Predicted effects of substitutions in a nanobody against a DUF2835 family protein

Target, a DUF2835 family protein from Halomonadaceae: MAGESVIVDVVIHRDDWLRVYEGTAWRVWVRARDGRSVVFPARILQPWMEHEGVFGSFMIHYDGEGKFHSVEKIGDVPRDTPPSPIG

Starting nanobody: QVQLQESGGGLVQPGGSLRLSCAASGFTVSDKAMGWFRQAPGKEREFVAASIADLGETNYADSVKGRFTISTDNAKNTVYLQMNSLNSGDTAVYYCAAERTEILPVDTPSTYSYWGQGTQVTVSS

The predicted pose of the binder on its target:
Amino acid sequence: MAGESVIVDVVIHRDDWLRVYEGTAWRVWVRARDGRSVVFPARILQPWMEHEGVFGSFMIHYDGEGKFHSVEKIGDVPRDTPPSPIG
Amino acid sequence: QVQLQESGGGLVQPGGSLRLSCAASGFTVSDKAMGWFRQAPGKEREFVAASIADLGETNYADSVKGRFTISTDNAKNTVYLQMNSLNSGDTAVYYCAAERTEILPVDTPSTYSYWGQGTQVTVSS
């Protein structure tokens, strides 16, 4: 089965991430490095939650129908990355 | 059960305008990623526009930026595509699509779960 992947640079500040914890937000909209807009569940980033929020560059693996397989942090988020819409 | 029904297609002159509608049932359009795609004869289905109304986020193909606007009427559970400054390259069958709940590159047709039947837009003088 051929796998797909996308690299996303994520900036979710503490106040926005609290909305995930409270259940009033659950998905992230980001511009991937290949230029595509990608929507994914915020919960897949839970392992990287820090006091100030979630910050990083992530590789998301999924199949051709959009089913999530795995995610790993591959580095620090680039400087000047805008906050990622979450809701 | 989820259903999507497009309407509003037709014949229009170059430079003209047309508004497509996508009426949805079985889910609420404002909390889903909704997309418009189009397919001309002999070509692959291509991305036009996508939005999540609850997030206030939109994305457009470069070829339609500034000319097309995606929008939502929550009371009618309907998504619109306002098409202005139409040209012959916009001739295609236009499809409305709705997301699955996992990973969705918004411009990638294979990751959308639900599709309408399509509505024809023809731009000719």

The sequence shown may be one domain of the target. Residues are numbered sequentially along each chain, so nanobody positions may differ from standard antibody schemes. The structures and the rankings below were both computed, with each design judged at its modelled binding interface; nothing was measured.

In the starting model, the nanobody covered a face of the target made mostly of strands, including R27, W29, R36 to F40, I60 and Y62. A loop from G64 to F68 bordered this face, as did a second segment, P85 to G87. CDR3 did most of the work. The backbones of L104 and V106 hydrogen-bonded to those of V39 and S37, and that of I103 to G66. The I103 side chain sat among F40, I60, Y62 and F68. In CDR2, I52, L55 and E57 lay over R27, W29, V39 and the P85 to G87 segment, while N59 hydrogen-bonded to S37. CDR1 contributed a hydrogen bond from the backbone of D31 to R27.

Each design below was built on the current lead, which was replaced only when a design ranked higher.

1. The first design carried L55M in CDR2. It was a better predicted binder than the starting nanobody and became the current lead. L55 had touched I86 and G87 of the target; M55 kept both and also reached R27, W29 and P85. A plausible reason is that the longer, flexible methionine covered more of this mixed surface while staying hydrophobic.

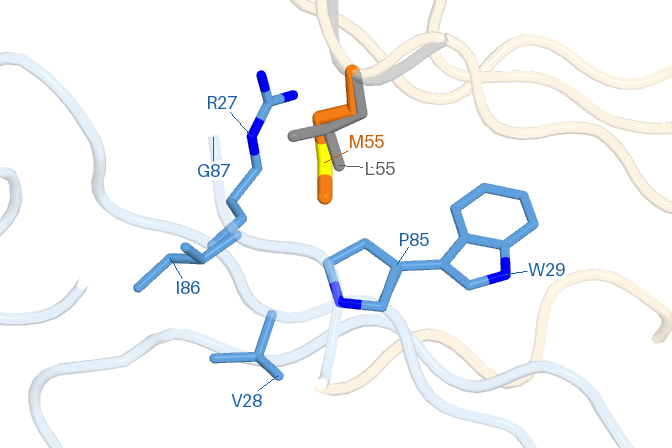
Close-up of L55M, with the old side chain in gray, the new one in orange and target residues R27, V28, W29, P85, I86 and G87 in blue. The close-ups each come from a single predicted structure, whose polar contacts are dashed; a bond that most other predictions lack is treated as absent in the text.

2. P105D, in CDR3, ranked lower, and the lead stayed as it was. P105 had lain against R36 and Y62 of the target. D105 formed a salt bridge with R36 but lost Y62, and nearby N59 and D107 gave up their packing on S37 and R36. The new charge pair apparently did not make up for the lost packing in the prediction.

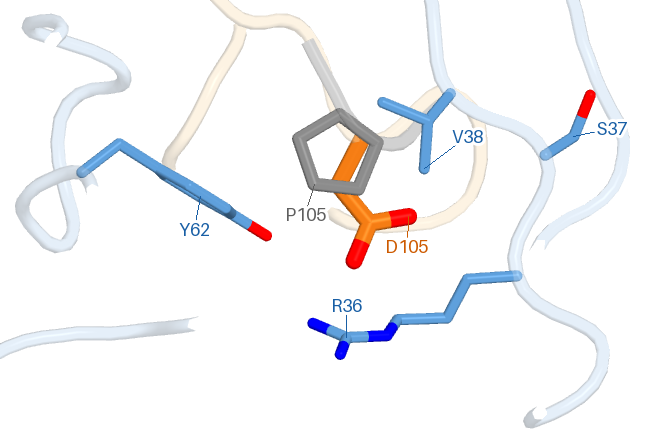
Close-up of P105D, with target residues R36, S37, V38 and Y62.

3. A50R, in CDR2, was a far poorer predicted binder and was not carried forward. A50 was a small side chain that only grazed W29 of the target. With arginine there, the model gave no placement reliable enough to read contacts from. Arginine is much larger and charged, so crowding beside W29 is a possible cause, though the model cannot confirm it.

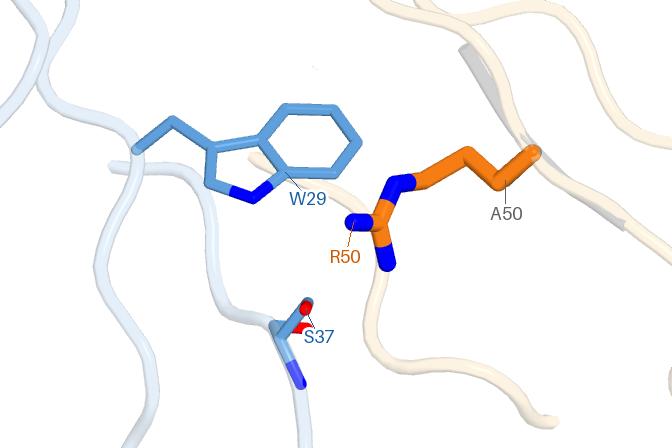
Close-up of A50R, laid onto the earlier design's pose, with target residues W29 and S37.

4. I103F, in CDR3, ranked about level with the current lead, which was kept. I103 had been surrounded by F40, I60, Y62, G66 and F68 of the target, with a backbone-to-backbone hydrogen bond to G66. F103 held on to F40, I60, Y62 and G66 and added V38, but lost F68 and the backbone bond. Phenylalanine is also hydrophobic, which may be why gains and losses roughly cancelled.

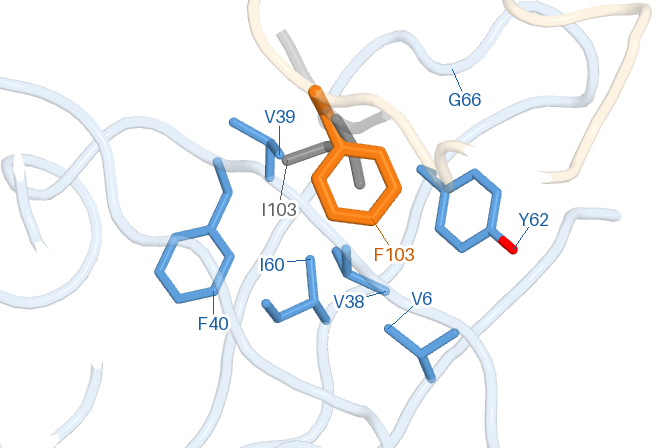
Close-up of I103F, with target residues V6, V38, V39, F40, I60, Y62 and G66.

5. L104R + D107E, both in CDR3, ranked far lower, leaving the lead unchanged. R104 kept the backbone pairing with V39 of the target and laid its side chain against that residue. E107 still touched R36 and gained hydrogen bonds to both the side chain and the backbone of S37. Elsewhere, I52 lost R27, N59 lost its packing on S37, and E102 lost its hydrogen bond to the backbone of F68. Placing a charged arginine against hydrophobic V39 may have been unfavorable, but the two substitutions were not tested apart.

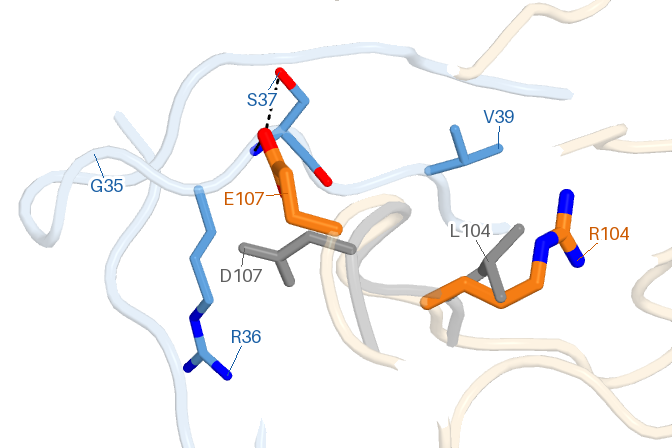
Close-up of L104R + D107E, with target residues G35, R36, S37 and V39.

6. T108E, in CDR3, was a poorer predicted binder, so the lead was retained. T108 had come only marginally near R36 of the target, whereas E108 formed a salt bridge with it. At the same time P105 lost its packing on R36, and S110 lost its hydrogen bond to the backbone of G64. The added charge pair seems to have come at the expense of contacts already in place.

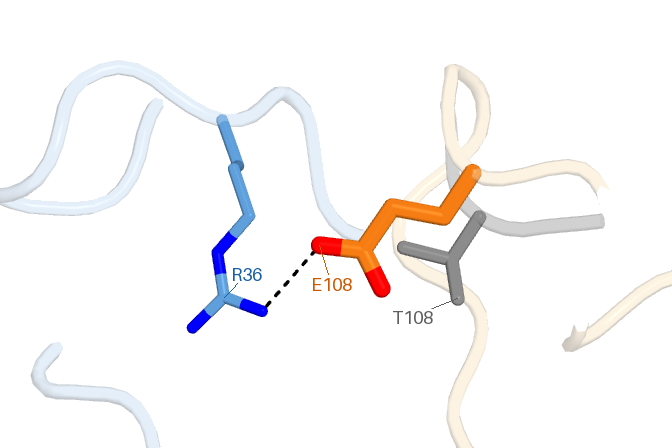
Close-up of T108E, with target residue R36.

7. E102P + D107F, both in CDR3, gave a far poorer predicted binder, and neither substitution was kept. In the lead, E102 made a salt bridge with R43 of the target, and its side chain hydrogen-bonded to the backbone of F68. P102 touched only W26. F107 still packed on R36, as D107 had. Neighboring I103 lost I60, Y62 and its backbone bond to G66. Proline has no charge to offer R43, which may account for part of the drop, but the pair was scored only together.

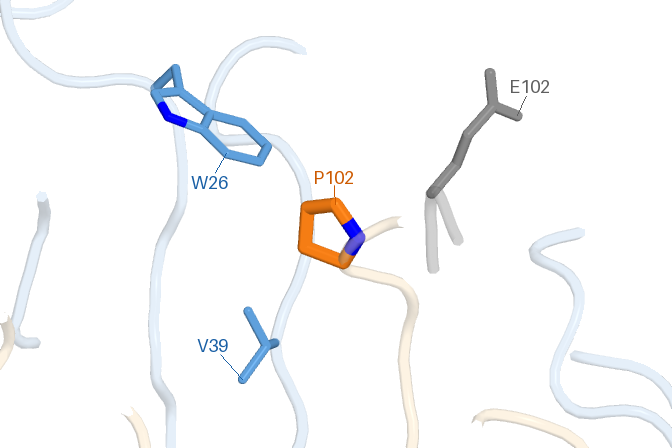
Close-up of E102P, with the old binder laid onto the new pose and target residues W26 and V39.

8. T101F, in CDR3, ranked about the same as the current lead, which stayed in place. T101 had made only slight contact with E65 and G66 of the target, and F101 made no lasting contact at all. With so little gained or lost at this position, a level result is unsurprising.

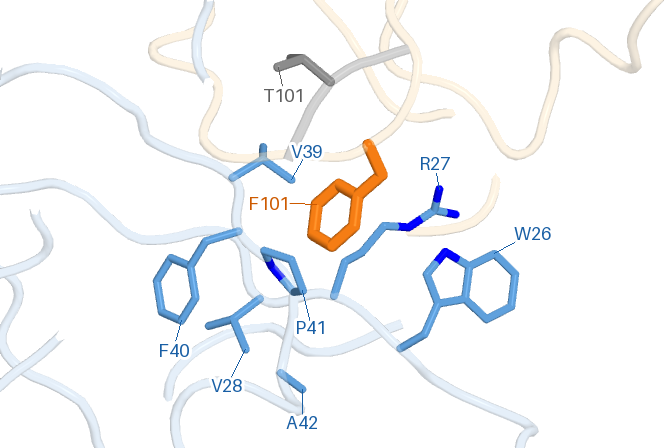
Close-up of T101F, with target residues W26, R27, V28, V39, F40, P41 and A42.

9. E57K, in CDR2, was a better predicted binder and became the current lead, joining L55M. The charge at this position was reversed, yet K57 rested on the same two target residues as E57, W29 and P85. Around it, M55 lost W29, and E102 exchanged its packing on F68 for packing on K67. These contacts do not explain the improvement.

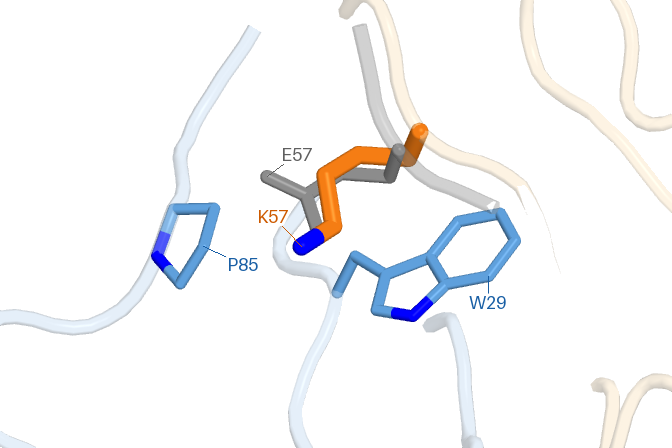
Close-up of E57K, with target residues W29 and P85.

10. M55V + P105I, in CDR2 and CDR3, ranked higher, and both substitutions were carried forward. V55 kept R27 and I86 of the target, regained W29, and lost P85 and G87. I105 kept the R36 and Y62 contacts of P105 and added V38. D54 gained a salt bridge with R27, and N59 a hydrogen bond to S37, while D31 lost its backbone hydrogen bond to R27. Isoleucine's hydrophobic side chain is a reasonable match for V38 and Y62, but the gain cannot be divided between the two substitutions.

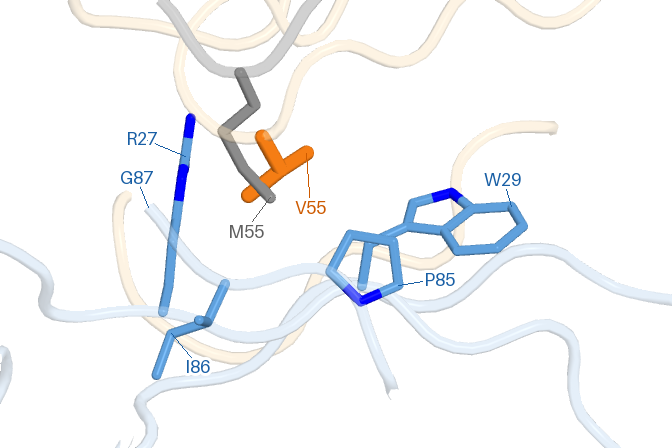
Close-up of M55V, with target residues R27, W29, P85, I86 and G87.

11. E102L, in CDR3, ranked lower and was dropped. E102 had packed on K67 of the target and hydrogen-bonded through its side chain to the backbone of F68. L102 packed on P41 and F68 instead. Leucine cannot form that hydrogen bond, and its loss probably outweighed the added hydrophobic contact.

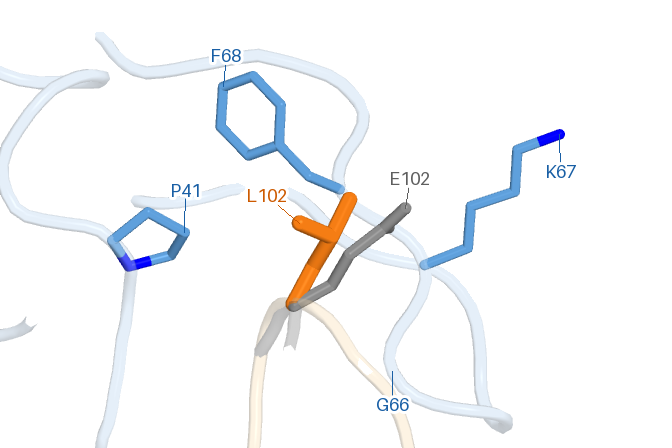
Close-up of E102L, with target residues P41, G66, K67 and F68.

12. A33L + T108S, in CDR1 and CDR3, was a far poorer predicted binder, and the lead did not change. A33 had only skimmed R27 of the target; L33 packed on W29. Position 108 had no lasting contact before or after. D31 regained its backbone hydrogen bond to R27, but D54 lost its salt bridge with the same residue. That lost charge pair may have contributed, though it hardly seems enough for so large a drop, and the two substitutions were not separated.

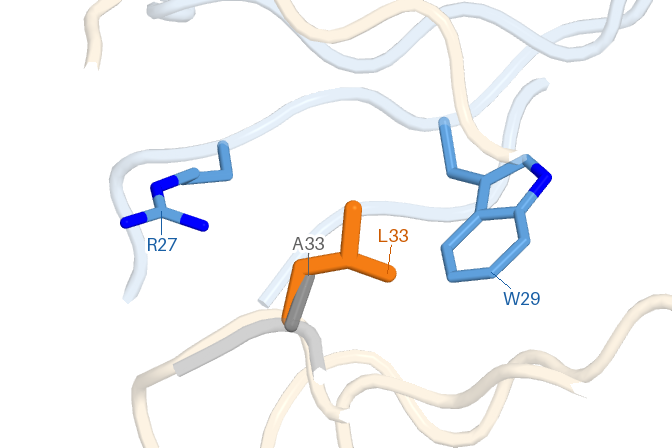
Close-up of A33L, with target residues R27 and W29.

13. I103F was tried again, now beside V55, K57 and I105. This time it ranked lower, and I103 was kept. F103 touched V38, I60, Y62 and F68 of the target but lost F40, G66 and the backbone bond to G66. E102 also lost its hydrogen bond to the backbone of F68, and L104 its packing on V39. Since the same substitution had ranked level in an earlier lead, the penalty for the bulkier ring appears to depend on the side chains around it.

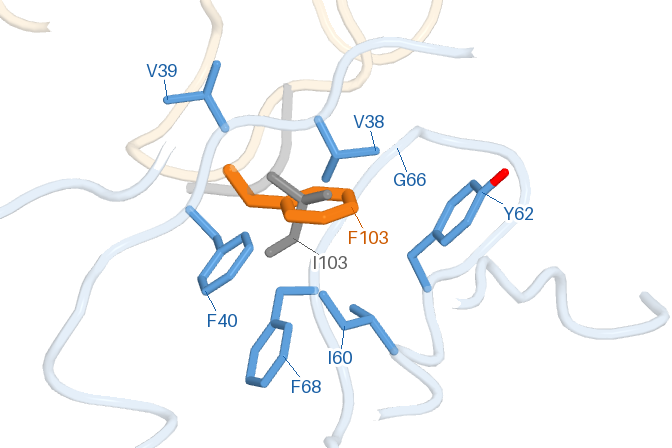
Close-up of I103F in the later lead, with target residues V38, V39, F40, I60, Y62, G66 and F68.

14. L104F, in CDR3, was a poorer predicted binder and was not adopted. F104 kept everything recorded for L104: the backbone pairing with V39 of the target and the packing on that residue. The contacts therefore give no reason for the lower rank.

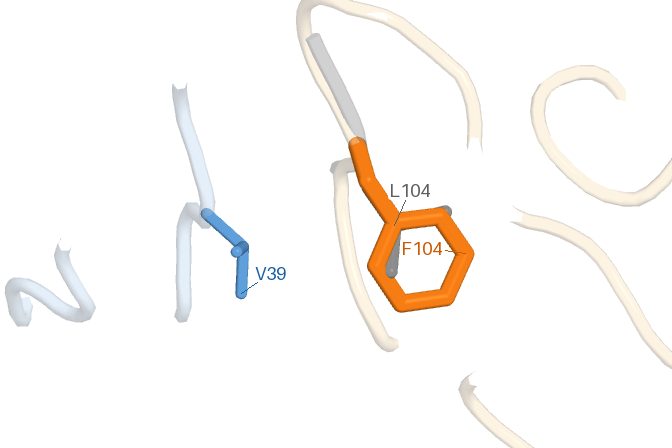
Close-up of L104F, with target residue V39.

15. L104V + V106K, both in CDR3, ranked far lower, and the lead was unchanged. L104 and V106 had paired through their backbones with V39 and S37 of the target and packed on the same residues. The model could not place either replacement with any certainty, so no new contacts can be described, nor can the loss be assigned to one substitution.

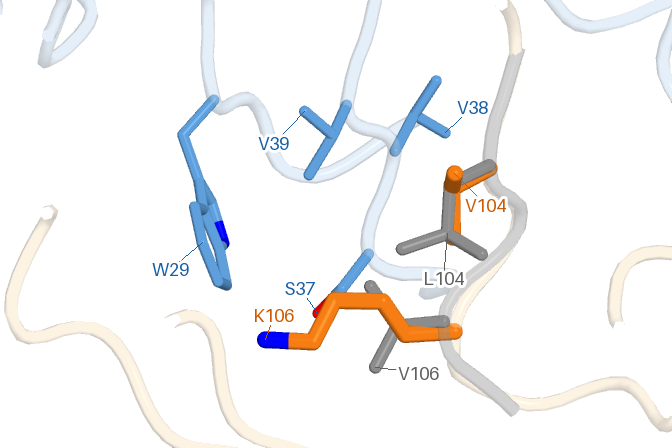
Close-up of L104V + V106K, with target residues W29, S37, V38 and V39.

16. T101H, in CDR3, was a better predicted binder and replaced the current lead. T101 had packed on W26 of the target; H101 packed on E65, G66 and K67 instead. E102 also gained a backbone-to-backbone hydrogen bond with G66. Histidine is larger than threonine and, unlike phenylalanine, polar, which may suit this charged stretch of loop.

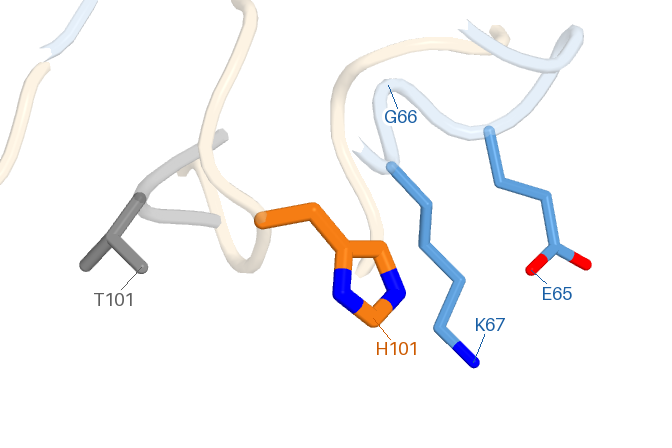
Close-up of T101H, with the old binder laid onto the new pose and target residues E65, G66 and K67.

This last design was the best overall. It differed from the starting nanobody by L55V, E57K, T101H and P105I, and ranked far higher, with a confidently modelled interface.

Best design: QVQLQESGGGLVQPGGSLRLSCAASGFTVSDKAMGWFRQAPGKEREFVAASIADVGKTNYADSVKGRFTISTDNAKNTVYLQMNSLNSGDTAVYYCAAERHEILIVDTPSTYSYWGQGTQVTVSS

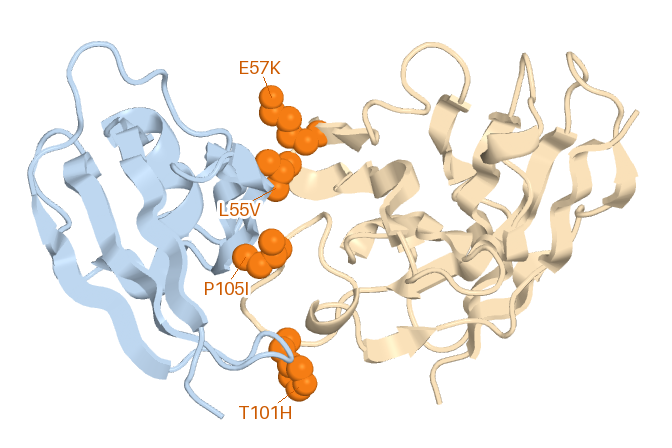
The whole complex, with the target in pale blue, the binder in pale orange and the side chains that differ from the starting nanobody as orange spheres.

Taken together, the predictions favor a binder whose CDR3 backbone pairs with S37, V39 and G66 of the target. Isoleucine at 103 is the safer choice for the pocket formed by F40, I60, Y62 and F68, since phenylalanine there ranged from neutral to unfavorable. Leucine is preferred at 104: phenylalanine alone ranked lower, and arginine and valine did so in pairs. V106 is best left alone, although lysine was tried there only alongside L104V. At 102, glutamate is favored for its side-chain hydrogen bond to the backbone of F68; leucine ranked lower alone, and proline as part of a pair.

Position 105 appears to want a hydrophobic side chain against V38 and Y62. Aspartate was unfavorable there, while isoleucine was supported only together with M55V. Position 55 also suits a hydrophobic residue, with methionine better than leucine on its own and valine successful in that same pair. Lysine is favored at 57 for reasons the contacts do not show, and histidine at 101, beside E65 to K67. D54, in reach of R27, is worth preserving.

Two cautions follow. A new acid aimed at R36 was predicted to be unhelpful from either 105 or 108, despite forming a salt bridge each time. Bulk at position 50, beside W29, is also best avoided, at least in the form of arginine, and leucine at 33 is doubtful, having been tested only with T108S.